Redesigning a minibinder against Death on curing protein

The target is Death on curing protein from Carnobacteriaceae: MIHYLTEKELVAINYTLIKQISPTEDFGVKDPSALKAVVAQPRQNTFGAELYPTIYDKAAILFEMIINKHCFYNGNKRTAVMGLYVFLRKNKIQLVVSNKEIADYSVHVAVQKGKHRLTNEEIAKWIEINSQKIK

The starting binder is: SMTEEEEKEEEKKKEKLWKKVFELIKEFEKLKKEAKKQGKDKNNEELAQLMFKLLIKLVMLLSGAFDDIEDAEDVVKEAYEVIKKIKEVLSQ

Predicted complex (target, then binder):
Amino acid sequence: MIHYLTEKELVAINYTLIKQISPTEDFGVKDPSALKAVVAQPRQNTFGAELYPTIYDKAAILFEMIINKHCFYNGNKRTAVMGLYVFLRKNKIQLVVSNKEIADYSVHVAVQKGKHRLTNEEIAKWIEINSQKIK
Amino acid sequence: SMTEEEEKEEEKKKEKLWKKVFELIKEFEKLKKEAKKQGKDKNNEELAQLMFKLLIKLVMLLSGAFDDIEDAEDVVKEAYEVIKKIKEVLSQ
């Protein structure tokens, strides 16, 4: 069974990050419709098939959408990074990279535009290569 | 699916869990202050990585993003292992 993040959990992640790391910044949801879409996307089906069939496909679209949909006033990239760690951990997977490497990757995902935009397959593979199952 | 006695025991475990989470938050704040006092808060890559790992554990616990109390207690245990390493770095 796959465990998903809820809107409430993502808001709590954003709140915690702002309070603990950047307490002078405003926390909170800038775009509630975007947040709802982000939470729903990993479970999407098209013509009876999951659009994101593997755990890493699901992790990838979650990560990318938090970065690019700008759900929060502040900390969207940091919330995406933490959301990724939390989502994987809920599913007994540990992302094993340095804080610098994941931060740089989140920027890389964010700055690629148009035809240079990373595909979900590329992001999913990056996550998988850098992950270990816990058990 | 739980009996009444199992519910009481579960609630007692939740109370103990929240006490442990509160202590982790206090410890995190102490370590941040200690790192700043030593001038290591911005220029020590090993410490930065360990503080980030600890932050991940706290984010998971405070967001409530765990399946059951046993999973949360595992995260607490992991957090204390990271704290031990941070204290070793700060004692150098």

All structures and binding outcomes here are computed predictions, not measurements.

Give me a call on changing the binder's glutamate 78 to alanine: keep, cut, or indifferent? Cut; predicted binding worsens greatly. From the binder's third helix, Glu78 forms a salt bridge with target Arg89. Alanine has neither the charge nor the reach for this, and the variant cannot be placed reliably on the target, which suggests that the bridge helps anchor it.

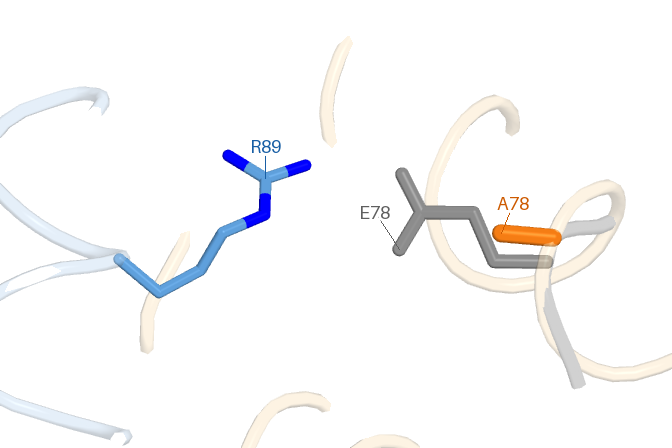
Glutamate 78 to alanine beside target Arg89, with the old side chain in gray, the new one in orange and target residues in blue. These views use one predicted model apiece and draw its polar contacts as dashes; the text follows the consensus of the predictions, so the two can differ.

Could changing glutamate 29 to glutamine give the binder a tighter hold on the target? Yes, the predicted hold is tighter, and this variant becomes the incumbent, the best design so far. In the binder's first helix, Glu29 only grazes target Gln20, whereas Gln29 hydrogen bonds to it, perhaps because an amide can both donate and accept. The backbone of binder Ala65 also gains a hydrogen bond to target Lys90. These gains apparently outweigh binder Phe28 losing contact with Gln20 and binder Lys32 losing its bond to that side chain.

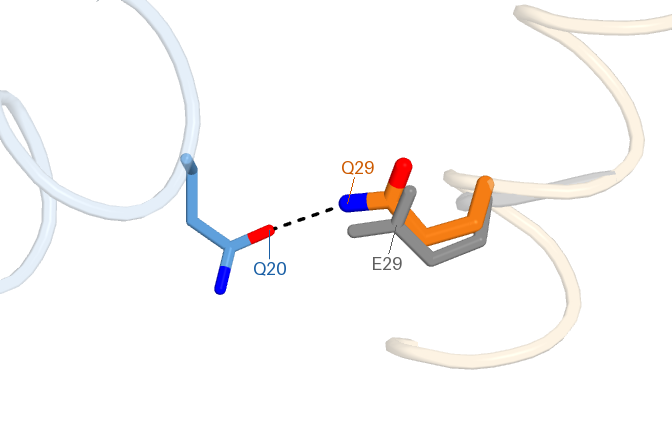
Glutamate 29 to glutamine beside target Gln20.

After changing isoleucine 56 to threonine, how does the binder compare with the incumbent? It is predicted to bind far worse. Ile56, in the binder's second helix, rests against target Met82 and Tyr85, and with threonine no dependable complex emerges. A smaller, more polar side chain may weaken that hydrophobic contact more than this particular sequence can afford.

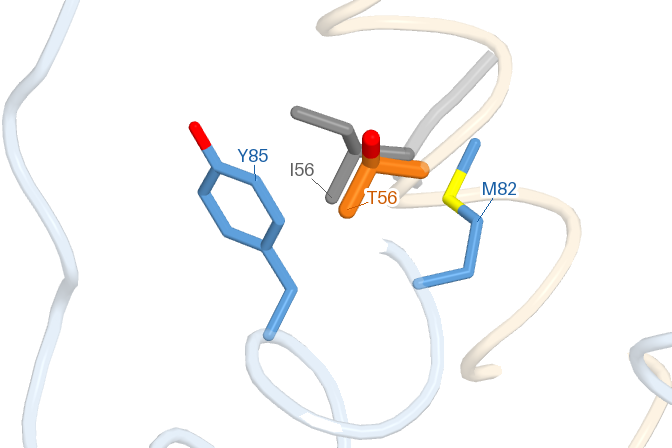
Isoleucine 56 to threonine with target Met82 and Tyr85.

I need a binder at least as good as the incumbent. Does the isoleucine 69 to valine variant clear that bar? No, its predicted binding falls short. Neither residue keeps a steady contact with the target from this spot in the third helix, but the bond from binder Ala65 to target Lys90 disappears. Trimming the side chain may shift the neighboring loop.

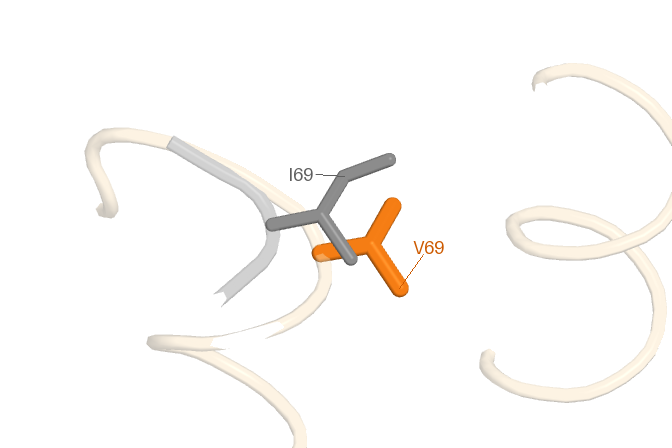
Isoleucine 69 to valine, with no target residue near enough to draw.

Is changing lysine 32 to glutamate a keep, a cut, or a matter of indifference? A cut; computed binding drops sharply. Binder Lys32 donates a hydrogen bond to the backbone of target Gln20, which glutamate cannot do, and Glu32 hardly reaches it. Binder Gln49 gains a bond to target Asn99, but binder Phe52, Met60 and Ala65 lose interactions with target Ile102, Tyr85 and Lys90, respectively. The lysine may therefore help position the whole binder.

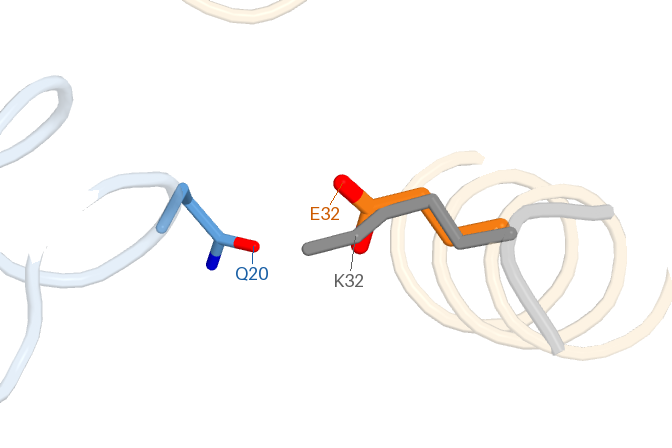
Lysine 32 to glutamate beside target Gln20.

Could changing valine 59 to tyrosine tighten the binder's hold? No, the predicted hold is far looser. Val59, in the binder's second helix, nestles among target Ile13, Leu17 and Met82. The variant has no trustworthy bound arrangement, probably because this hydrophobic patch lacks room for a large ring.

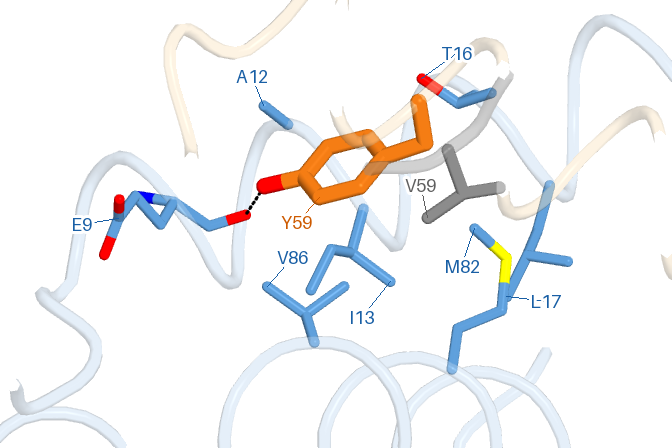
Valine 59 to tyrosine among target residues including Ile13, Leu17 and Met82.

How does the binder compare with the incumbent after changing valine 59 to aspartate? It is expected to bind far worse. Where valine meets target Ile13, Leu17 and Met82, aspartate yields no convincing complex. The two are similar in size, so the likely cost is burying a negative charge among nonpolar side chains.

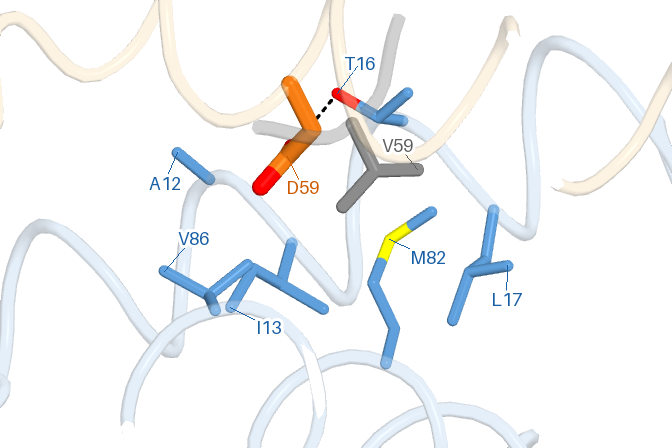
Valine 59 to aspartate with target Ala12, Ile13, Thr16, Leu17, Met82 and Val86.

Does the serine 63 to aspartate variant at least match the incumbent? No, predicted binding falls far short. Binder Ser63 lies against target Ile13, and with aspartate the binder's placement becomes uncertain. A larger, charged group would have to shed water beside a hydrophobic residue, which plausibly explains the loss.

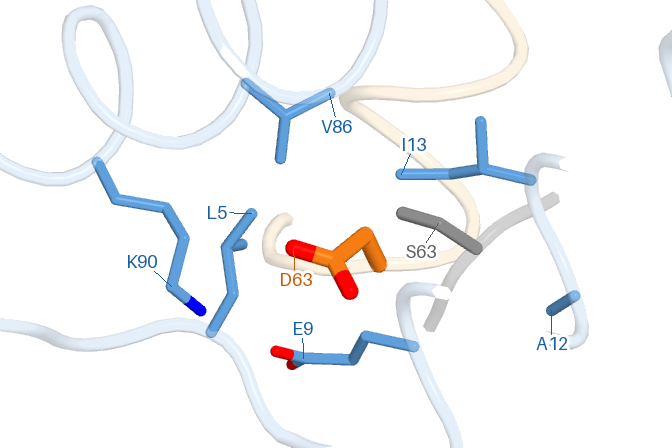
Serine 63 to aspartate among target residues including Glu9, Ala12 and Ile13.

What is your call on lysine 57 to threonine: keep, cut, or indifferent? Cut; modelled binding is much worse. Binder Lys57 sits near target Arg89, so removing its positive charge might seem helpful, yet the variant finds no reliable position on the target. The contacts do not explain this, though threonine's poorer fit to a helix could contribute.

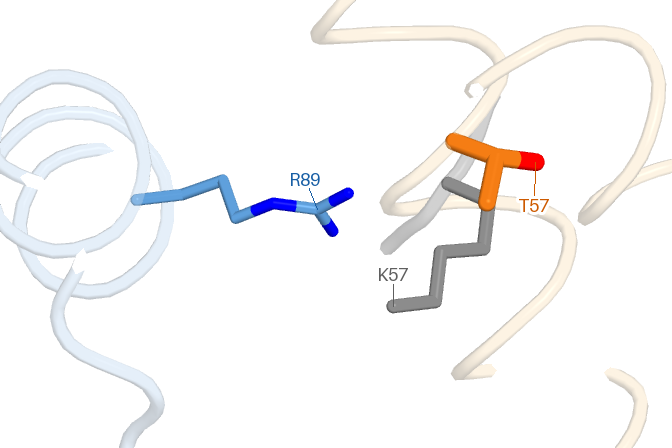
Lysine 57 to threonine beside target Arg89.

Could changing glutamate 15 to lysine, isoleucine 56 to threonine and leucine 62 to alanine together give a tighter hold? Yes, the predicted hold is tighter, and all three replacements pass into the incumbent. Binder position 15 has no lasting target contact before or after, Thr56 still meets target Met82 and Tyr85, and Ala62 still meets target Thr16. Binder Gln29 gains a hydrogen bond to the backbone of target Gln20, while binder Ala65 loses its bond to target Lys90. Thr56 is very damaging alone, so its effect seems to depend on its companions, though neither can be singled out.

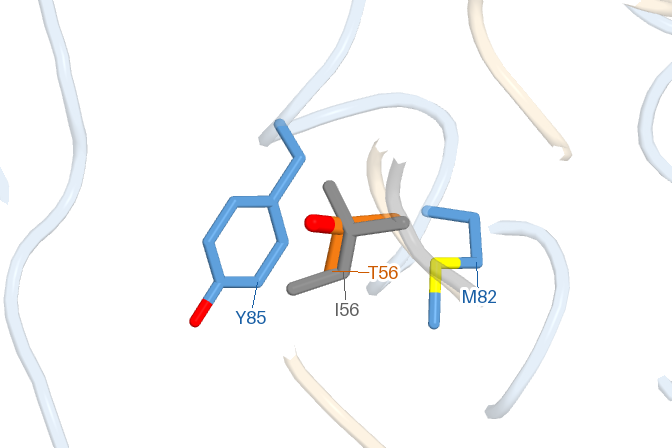
Isoleucine 56 to threonine, one of this variant's replacements, with target Met82 and Tyr85.

After changing isoleucine 25 to methionine, how does the binder compare? It is predicted to bind better and becomes the incumbent. In the binder's first helix, Ile25 brushes target Gln20, and Met25 just brushes both Thr16 and Gln20, so the benefit may be indirect. Binder Phe28 returns to Gln20, binder Ala65 regains its bond to target Lys90, and binder Phe66 meets target Arg89, although binder Asp67 leaves target His3.

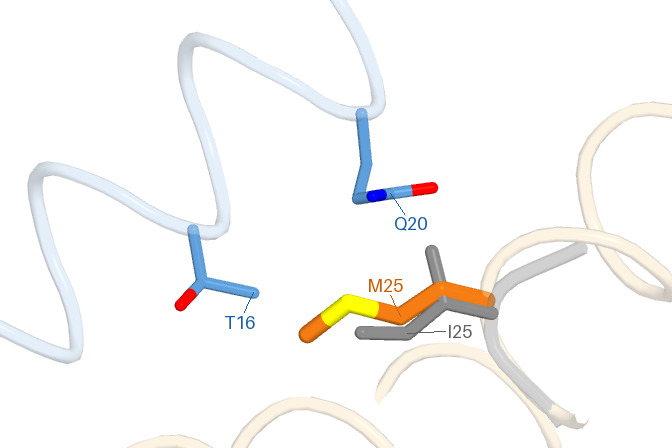
Isoleucine 25 to methionine with target Thr16 and Gln20.

I need nothing worse than the incumbent. Does the phenylalanine 22 to lysine variant qualify? Yes, it roughly matches in predicted binding, though the incumbent stays. Neither side chain steadily engages the target from the first helix, which may be why such a large chemical change matters so little.

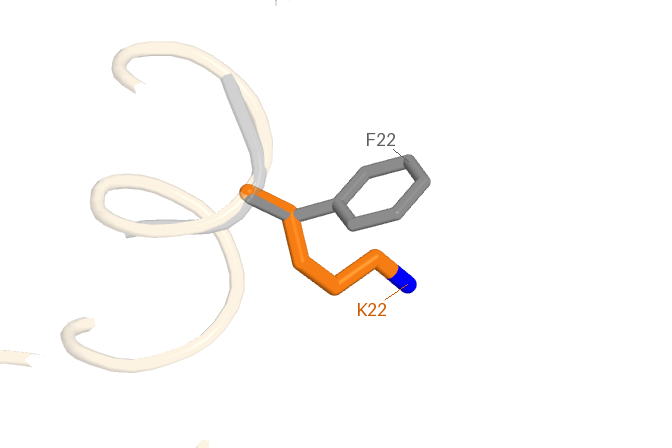
Phenylalanine 22 to lysine, with no target residue near enough to draw.

Give me a call on phenylalanine 28 to histidine, lysine 32 to tryptophan and glutamate 78 to tryptophan together: keep, cut, or indifferent? Cut; predicted binding worsens greatly. Binder His28 hydrogen bonds to target Gln20 but lacks the phenylalanine's contact with target Ile21. Neither tryptophan holds on to the target, so the lysine's bond to the Gln20 backbone and the glutamate's salt bridge to target Arg89 vanish. Binder Met25 gains a backbone bond to Gln20 as binder Gln29 loses one of its bonds there. The result echoes the earlier replacements at 32 and 78, but the blame cannot be divided.

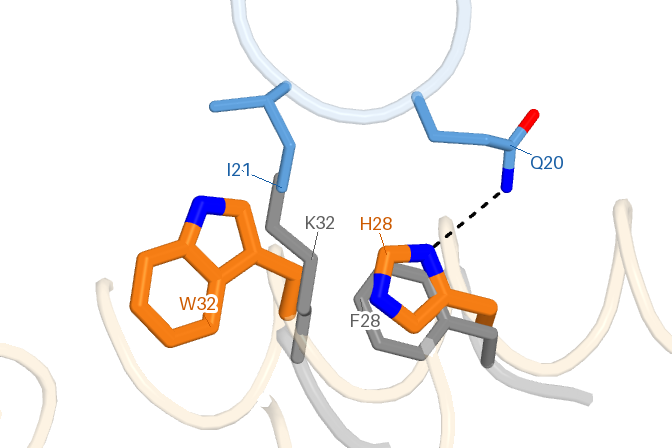
Phenylalanine 28 to histidine and lysine 32 to tryptophan with target Gln20 and Ile21.

Could changing methionine 60 to arginine strengthen the hold? No, the computed hold is much looser. Met60, in the binder's second helix, lies across target Tyr85, Val86 and Arg89. Arginine retains only Arg89 and brings a like charge to it, so repulsion probably compounds the lost hydrophobic contact. A new salt bridge from binder Asp67 to target Lys92 does not compensate.

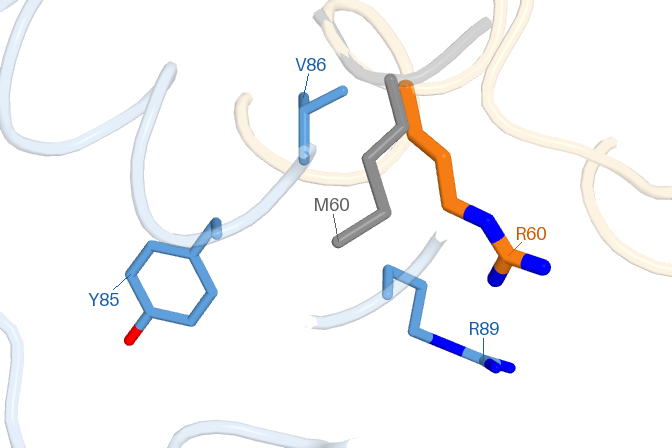
Methionine 60 to arginine with target Tyr85, Val86 and Arg89.

After changing valine 21 to threonine, phenylalanine 66 to isoleucine, aspartate 74 to asparagine and valine 75 to isoleucine, how does the binder compare? It is predicted to bind better, and all four replacements are carried forward. Binder Ile66, in the loop, keeps the contact with target Arg89 and adds target Lys90. Binder Ile75 settles against Arg89, which valine only skims. Binder position 74 remains marginal, and position 21 has no steady contact. Binder Asp67 and Asp68 gain salt bridges to target Lys90 and Lys92, respectively, though Asp67 nears target Glu9 and binder Asp71 loses its bridge to Lys92. The set appears to fit this basic patch better, but no replacement is isolated.

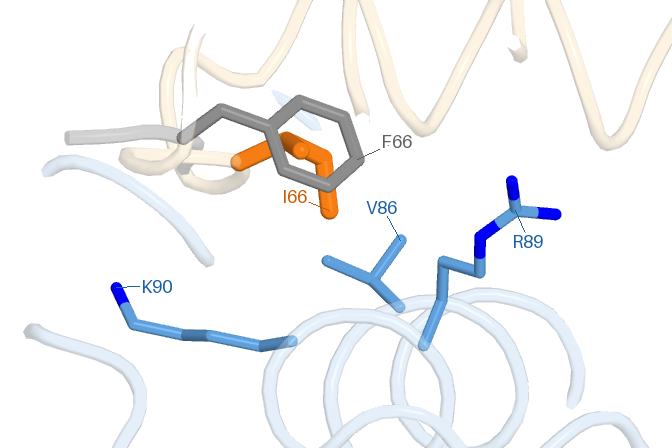
Phenylalanine 66 to isoleucine with target Val86, Arg89 and Lys90.

Does a variant combining alanine 48 to glutamate, leucine 55 to isoleucine and isoleucine 75 to glutamine clear the incumbent's bar? No, its predicted binding falls short. Binder Leu55 touches target Leu17, Ile21 and Met82, while the differently branched Ile55 meets only Gln20 and Ile21. Binder Gln75 scarcely reaches target Arg89, and binder Glu78 loses its salt bridge there. Binder position 48 grazes target Asn99 either way. The losses around 55 and 75 are both plausible causes.

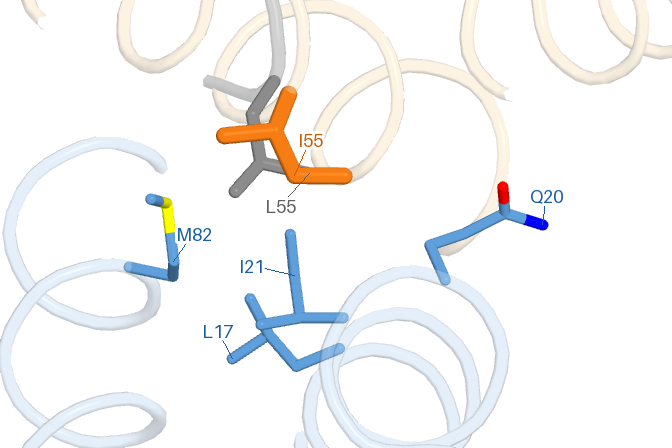
Leucine 55 to isoleucine with target Leu17, Gln20, Ile21 and Met82.

Keep, cut, or indifferent on lysine 57 to arginine? Indifferent; predicted binding is about flat, and the incumbent keeps its lysine. Both residues put a positive charge near target Arg89. Set beside the threonine result, this suggests that a long, basic side chain suited to a helix is worth any repulsion here.

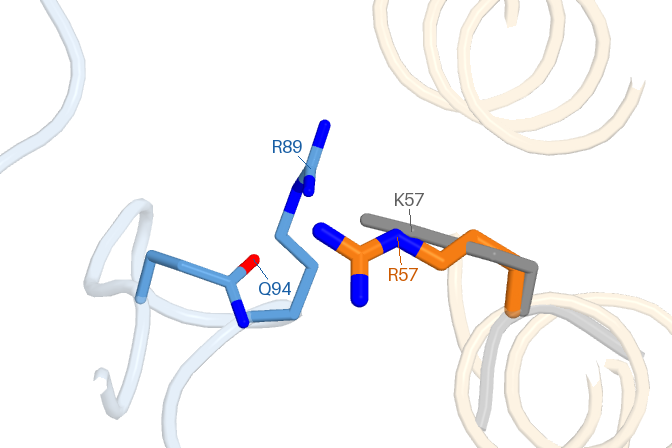
Lysine 57 to arginine with target Arg89 and Gln94.

Could changing alanine 65 to valine give a tighter hold? No, the modelled hold is far looser. In the binder's loop, valine preserves alanine's contact with target Glu9 and its backbone bond to target Lys90, and also presses against target Val86 and Lys90. However, binder Met60, Ala62 and Asp71 lose touch with target Val86, Thr16 and Lys92, respectively. The added bulk may wedge neighboring surfaces apart.

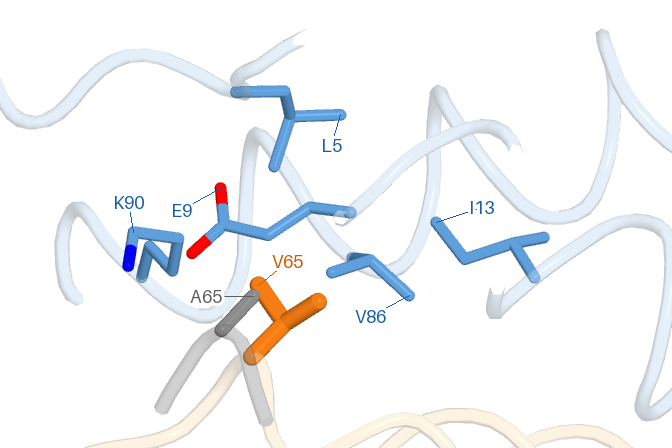
Alanine 65 to valine among target residues including Glu9, Val86 and Lys90.

After changing phenylalanine 52 to tryptophan, how does the binder compare? It is predicted to bind comparably, so the incumbent stands. Phe52, in the binder's second helix, contacts target Met82, Tyr85, Asn99 and Ile102. Tryptophan keeps these, reaches target Val81 and hydrogen bonds to Tyr85. The site seems to accept either ring, and the contacts do not explain why the additions bring no gain.

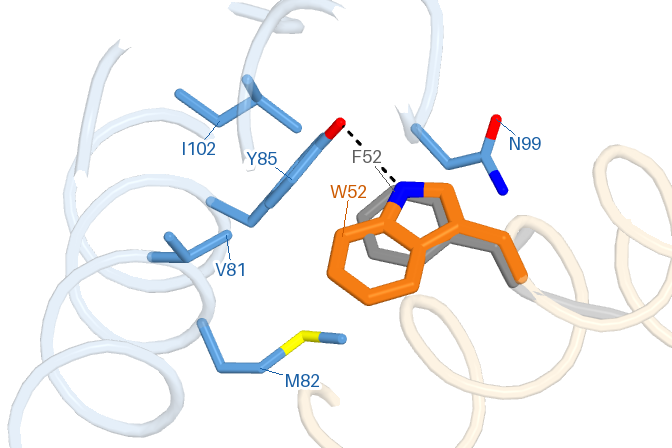
Phenylalanine 52 to tryptophan with target Val81, Met82, Tyr85, Asn99 and Ile102.

The best design overall carries Lys15, Thr21, Met25, Gln29, Thr56, Ala62, Ile66, Asn74 and Ile75. Its interface is modelled with confidence, and it is predicted to bind far better than the starting binder.

Its sequence is: SMTEEEEKEEEKKKKKLWKKTFELMKEFQKLKKEAKKQGKDKNNEELAQLMFKLLTKLVMLASGAIDDIEDAENIVKEAYEVIKKIKEVLSQ

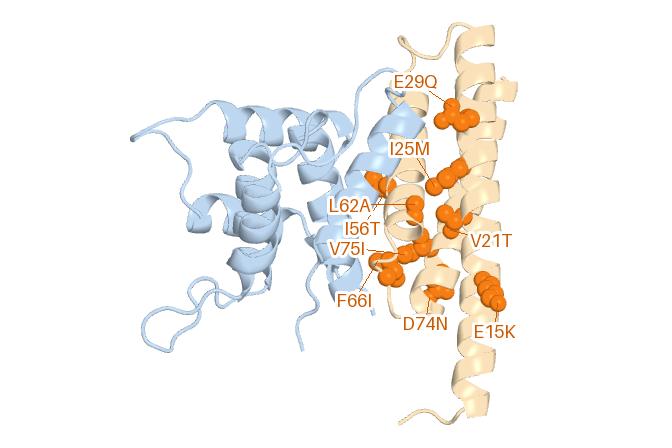
The final complex, with the target in pale blue, the binder in pale orange and side chains that differ from the start as orange spheres.

The predictions favor a binder whose second helix covers the target's hydrophobic surface around Ile13, Leu17, Met82 and Tyr85. On the binder, that means an aromatic ring at 52, leucine at 55, a compact nonpolar residue at 59 and methionine at 60, with small residues at 63 and 65. Position 56 takes isoleucine, with threonine succeeding here only alongside Lys15 and Ala62, and position 57 takes lysine or arginine.

On either side of this core, the predictions favor polar partners. Target Gln20 is best served by binder Gln29 and Lys32, with Met25 and Phe28 alongside. Target Arg89, Lys90 and Lys92 pair with acidic binder residues at 67, 68, 71 and 78, supported by isoleucines at 66 and 75. The changes to avoid are extra bulk at binder positions 59 and 65, negative charge at 32, 59 and 63, arginine at 60, threonine at 57, and loss of the acid at 78.